The target is an anti-anti-sigma factor from Cellulomonas. Its binding site is a mostly helical surface where a hydrophobic patch lies among polar and charged side chains.

Target sequence: MPPATPSDHRGPAGEVTTRTGTSDGIVVVLTGEVDAGLQPQMDAALDAVVRSGGAGGLVVDAEELTYIDSVGVSFLLRLREHTGGGRLTVLGTPPRVRTLLDLIGVTSRFDLHDRI

The starting design, an 83-residue minibinder: DDDEEEEEIIEEAKEIAAQAEAALEEAEESGEENYYYYIDRFLKSVQKIAQRVEKNPKLRKRIRKIFEKVWEKLLEAWRRRRQ

In silico complex, binder last:
């Protein structure tokens, strides 16, 4: 996307946000292009997860994610460390993310749900 | 052709793994605190390979054997620093 071109109407260029899930857990929502430019949003989301202490669970919603780079995957791995040893659920996992996690041998640490 | 391309990708994976291990060793010797930099660099290199092998499960299995050992070392080093 050229800088600041909102006319696409495919949503924002990229966002990392949080919301309350159905069990009062945290849902981290990844939208658009998630890369190093979103580091402050990723840090804020991680802080929210740490402050929650994992009560009620943690889910990553990637259904609207269009691109993620290595910094974004590092963020997923950081979130995984706050599941208390359980698997981190990822909804709408892009095939590229699944392949990357497979290549480093960590897919058993995640509960990956495909798109569509 | 295809066999040569696959072996080329394997050699690139080995180079990526060797570079990551060398960087980790240097970081440990220097007392580096921020291992996210090394994790991010490694994952960036893995991502380039991932897009080239996404539809080739046999090649992915060979590459996983190379990368998972490096990942285990990076993760262990990172966890030691956080304790």
């Amino acid at each position: 996307m050229p800088p600041a071109t909102p006319s696409d109407h495919r949503g924002p260029a990229g966002e990392v946000t949080t919301r309350t899930g159905t069990s009062d857990g945290i849902v981290v929502v990844l939208t658009g292009e998630v890369d190093a430019g979103l580091q402050p949003q990723m840090d804020a989301a991680l802080d929210a997860v740490v402050r929650s202490g994992g009560a009620g669970g943690l889910v990553v919603d990637a259904e609207e994610l269009t691109y993620i780079d290595s910094v974004g995957v590092s963020f997923l791995l950081r979130l995984r460390e706050h599941t208390g040893g359980g698997r981190l659920t990822v909804l709408g996992t892009p095939p590229r993310v699944r392949t990357l996690l497979d290549l480093i041998g960590v897919t058993s640490r995640f509960d990956l749900h495909d798109r569509i | 052709d295809d066999d040569e391309e696959e072996e080329e990708i394997i050699e690139e994976a080995k180079e990526i793994a060797a570079q990551a291990e060398a960087a980790l060793e240097e970081a440990e010797e220097s007392g580096e605190e921020n291992y996210y930099y090394y994790i991010d660099r490694f994952l960036k290199s893995v991502q380039k390979i991932a897009q080239r092998v996404e539809k080739n499960p046999k090649l992915r299995k060979r590459i996983r054997k190379i990368f998972e050992k490096v990942w285990e070392k990076l993760l262990e080093a990172w966890r030691r620093r956080r304790q």

Every structure and binding outcome here is a computer prediction, not a measurement. The binder's second and third helices face target L77, L100, L103 and I104 and their polar neighbours. All mutations are in the binder, and each mutant is made from and compared with the reference, the best design so far.

How would you characterise the impact of A50L on the bound state? Its predicted stability is about the same, so the reference stays. In helix 2, alanine touches target T99, while leucine also reaches R96, L100 and L103. Binder L43 and E54 lose contacts, which may offset the extra packing.

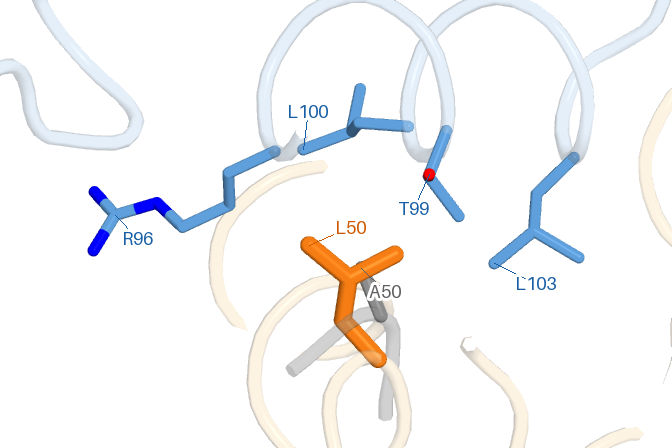
A50L beside target R96, T99, L100 and L103, with the old side chain gray, the new one orange and target residues blue. In every panel, a dashed line is a polar contact in that particular model; only those that persist from model to model count as bonds in the text.

True or false: D40S/Q51Y binds less tightly than the reference. False; it is predicted to bind more tightly and becomes the reference. In helix 2, S40 keeps the backbone hydrogen bond to target S70, adds one to S74 and packs against V71. Y51 rests on target R96, as glutamine did, but also hydrogen-bonds to it. Both hydroxyl-bearing residues seem suited to these polar edges, though their contributions cannot be separated.

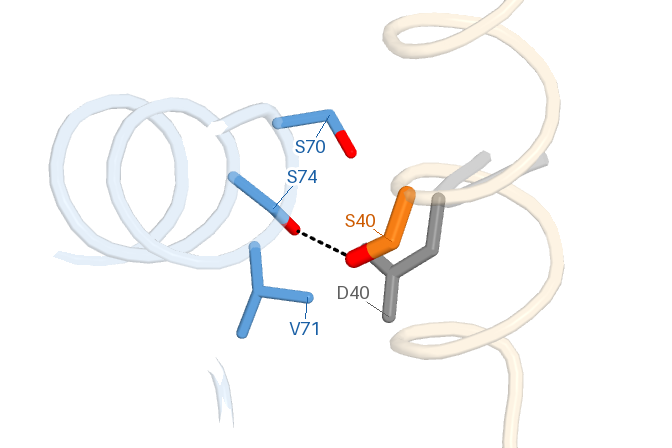
D40S with target S70, V71 and S74.

Is V46S/Y51W/R79Y an improvement over the reference? No, it is a large predicted step backward and is dropped. V46 packs against target L103 and I104, which the small, polar serine only grazes. W51 stays on target R96 without the hydrogen bond. In helix 3, Y79 trades a salt bridge with target E81 for packing there and a hydrogen bond to R80. Lost hydrophobic cover is a plausible cause, but any of the three may contribute.

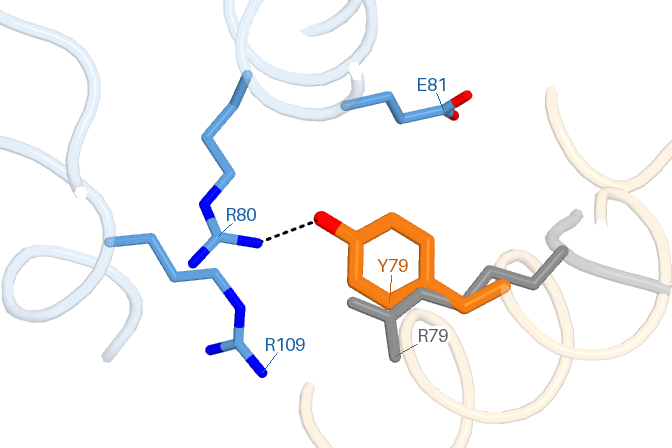
R79Y with target R80, E81 and R109.

Would swapping the reference for F42L improve binding? No, the prediction is a setback, so F42 stays. Its ring reaches from helix 2 to target I104, whereas leucine makes no lasting contact. Binder L43 and W71 also lose target L77, and F67 loses L103, suggesting that the ring supports the surrounding packing.

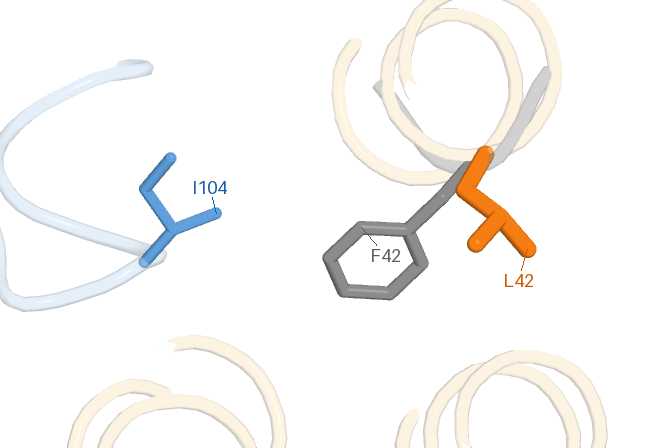
F42L with target I104.

Would Y36M/S40Y/R79Y disrupt binding? Yes, predicted binding weakens, and the mutant is set aside. Y36, in helix 2, lies against target V71, S74 and R78 and hydrogen-bonds to the V71 backbone; methionine scarcely reaches the surface. Y40 packs on target D69 and S70 but loses serine's hydrogen bonds, and Y79 replaces the salt bridge to target E81 with a hydrogen bond. The blame cannot be apportioned.

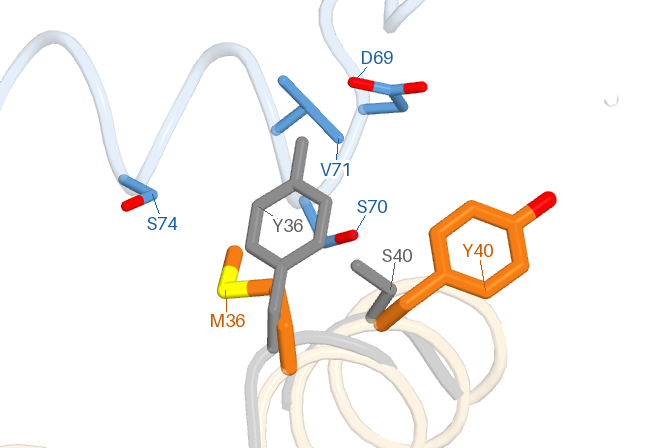
Y36M and S40Y near target D69, S70, V71 and S74, with the old binder laid onto the new pose.

Claim: F42L/E54L/R82Q is a better binder than the reference. Agree or disagree? Disagree; it is predicted to bind far worse and is discarded. L42 again loses target I104. Loop residue 54 goes from brushing target P95 and T99 to packing on T99, while position 82 remains marginal. F42L hurts on its own, but the contacts do not explain the larger drop here.

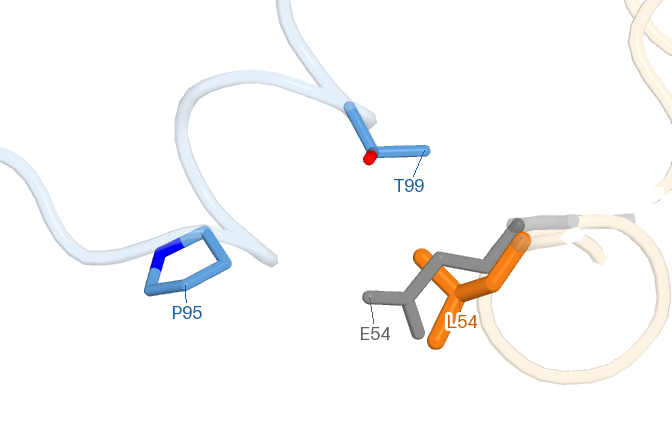
E54L with target P95 and T99.

What impact does Q47M have on the bound state? The modelled bound state is stabilised, making this the new reference. Glutamine, in helix 2, packs on target L100; methionine keeps that contact and adds D69 and R96. A flexible, nonpolar chain probably fits better than an amide between the leucine and the carbon portions of those charged residues.

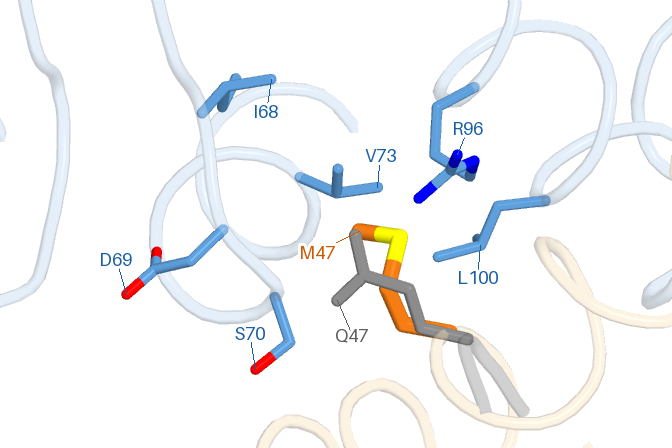
Q47M with target I68, D69, S70, V73, R96 and L100.

True or false: E11Q binds less tightly than the reference. False; predicted binding is roughly equal, and E11 is kept. Neither side chain at this helix 1 position holds on to the target, which probably explains why removing the charge matters little.

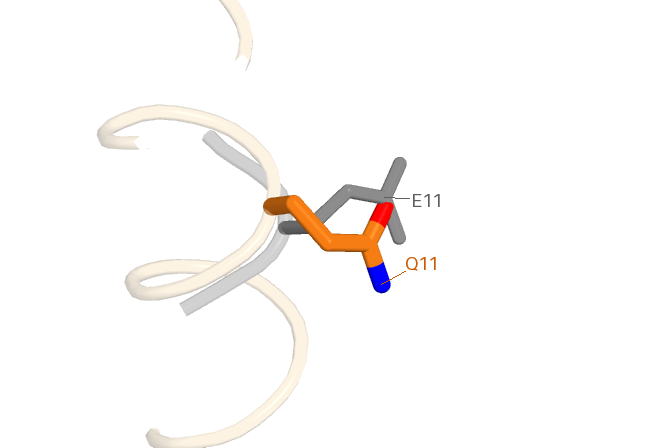
E11Q, with no target residue close enough to be drawn.

Is Y36W/I39V/K44A an improvement over the reference? Yes, a predicted improvement, and it becomes the reference. Y36 packs on target S74 and R78, while the broader tryptophan spans L77, R78 and E81 and makes a backbone hydrogen bond with S74. Positions 39 and 44 only skim the target before and after, and binder E32 gains a salt bridge to target R78. Tryptophan is the likeliest contributor, though it is not tested alone.

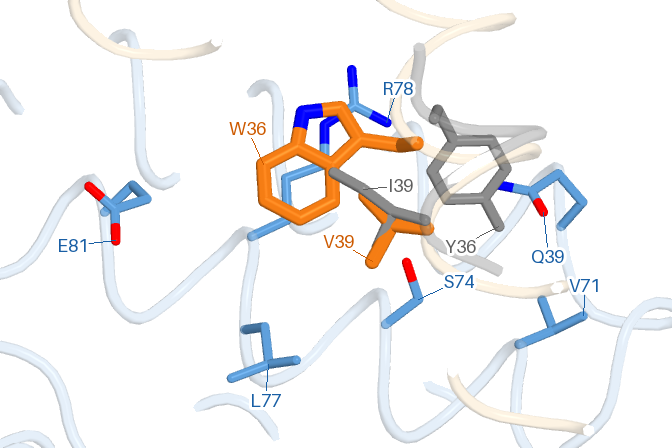
Y36W and I39V with target Q39, V71, S74, L77, R78 and E81.

Would replacing the reference with N34D/K48R/K73R improve binding? No, it is a lateral change in the model and is not adopted. None of these positions in helices 2 and 3 steadily touches the target, before or after. Binder L43 gains packing while E32 loses its salt bridge, with little apparent net effect.

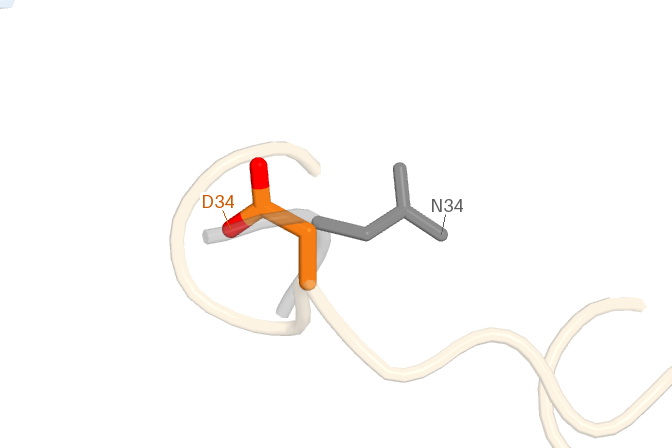
N34D, with no target residue near enough to be drawn.

Would E32Q/L43Q/I63T disrupt binding? Yes, predicted binding is far worse, and the reference stands. The model cannot place this mutant reliably, so its contacts are unknown. In the reference, E32 pairs with target R78, L43 packs against V73, S74 and L77, and I63 in helix 3 rests on L103. Removing a charge while making two hydrophobic contact residues polar could plausibly undo the interface.

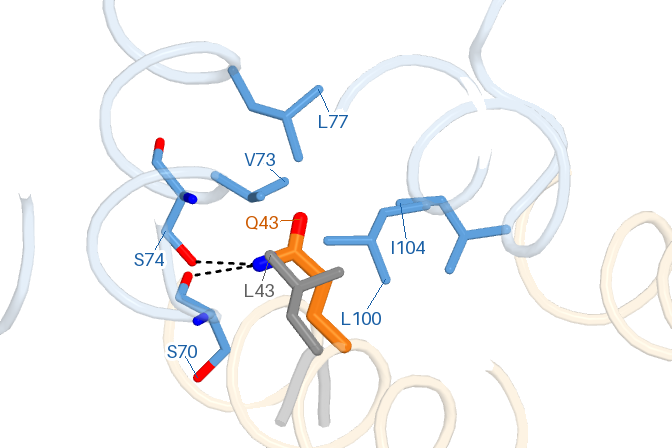
L43Q with target S70, V73, S74, L77, L100 and I104.

Claim: E32Q/L43Y/R64P binds better than the reference. Agree or disagree? Disagree; it is expected to bind far worse and is dropped. No trustworthy bound arrangement emerges. E32's charge is gone, and tyrosine may crowd the space L43 fills. Proline removes an arginine that pairs with target D102 and packs on L103 and G105, and it may also distort helix 3. No single cause is established.

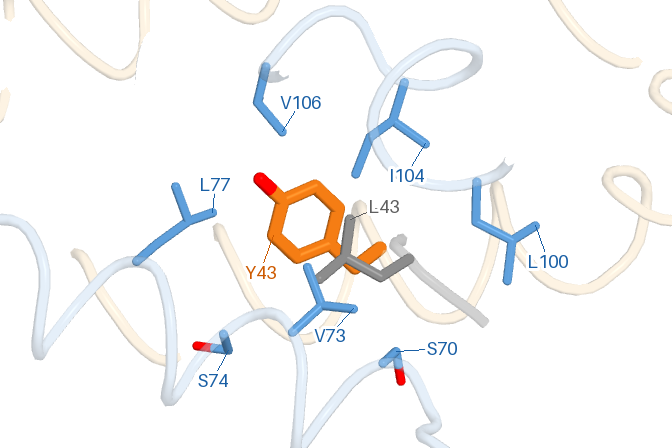
L43Y with target S70, V73, S74, L77, L100, I104 and V106.

How does E33P/R79G affect the bound state? It is destabilised in the model, so the reference stays. E33 and R79 form salt bridges with target R78 and E81 respectively, although each also lies near a like charge. Neither replacement holds a contact, and binder E32 loses its bridge too. Proline and glycine may additionally unsettle their helices.

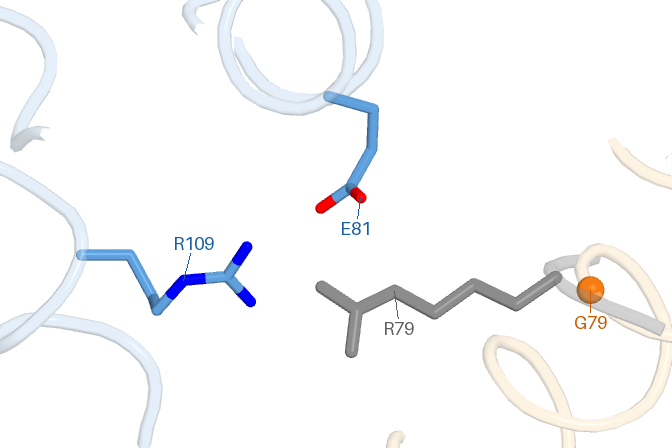
R79G with target E81 and R109.

True or false: V46I binds less tightly than the reference. False; computed binding is about equal, and valine is retained. Valine touches target L100, L103 and I104, while isoleucine keeps L100 and L103. The patch seems to accept either branched hydrophobic residue.

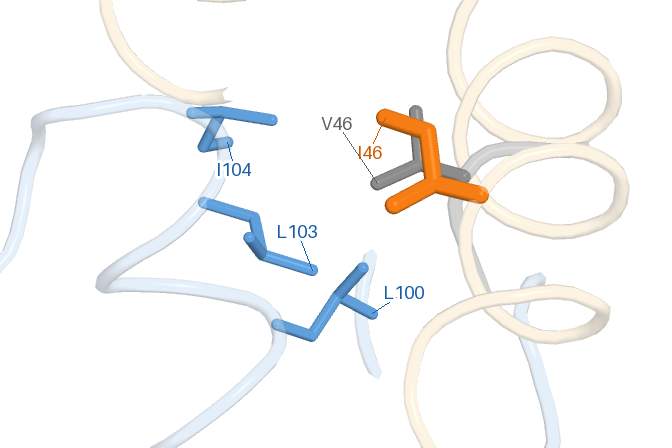
V46I with target L100, L103 and I104.

Is L43I an improvement over the reference? No, it is predicted to be on par, so leucine stays. Isoleucine preserves packing on target V73 and L77 and exchanges S74 for S70. Similar size and hydrophobicity probably make the two interchangeable here.

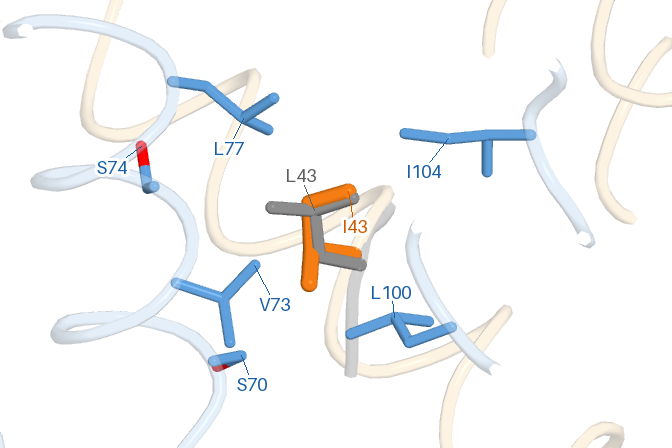
L43I with target S70, V73, S74, L77, L100 and I104.

Would swapping the reference for L43A/E54R/R60A improve binding? No, it is a predicted setback and is not kept. A43 touches target S70 but gives up V73, S74 and L77. Position 54 loses its faint contacts, and A60 in helix 3 forfeits arginine's salt bridge to target D102 and most of its packing on L103. Lost packing and lost charge pairing may both contribute.

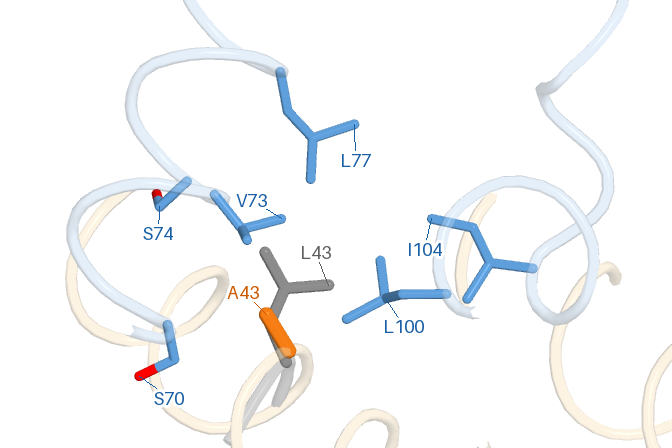
L43A with target S70, V73, S74, L77, L100 and I104.

The best design overall carries Y36W/I39V/D40S/K44A/Q47M/Q51Y and is predicted to bind far better than the starting design, with a confidently modelled interface.

Its sequence: DDDEEEEEIIEEAKEIAAQAEAALEEAEESGEENYWYYVSRFLASVMKIAYRVEKNPKLRKRIRKIFEKVWEKLLEAWRRRRQ

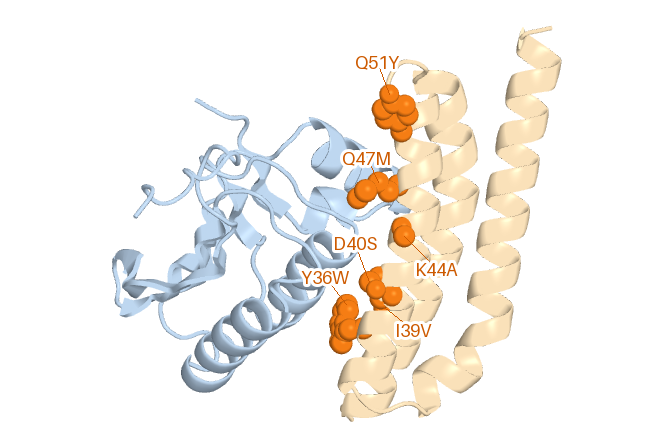
The final complex, with the target pale blue, the binder pale orange and side chains that differ from the start shown as orange spheres.

The predictions favor a hydrophobic centre, with binder F42, L43, V46, I63, F67 and W71 covering target V73, L77, L100, L103 and I104. Position 42 does better with phenylalanine than leucine, positions 43 and 46 accept isoleucine, and position 47 prefers methionine to glutamine. At the edges, the better designs carry tryptophan at 36, serine at 40 and tyrosine at 51, each introduced alongside other mutations. They also keep complementary charges: binder E32 and E33 by target R78, R60 and R64 by target D102, and R79 by target E81.

The predictions argue against polar, tiny or much bulkier residues at 43, serine at 46, and helix breakers in place of salt-bridging residues, although that evidence comes from combined mutations. The mutations confined to positions away from the target bring no predicted gain.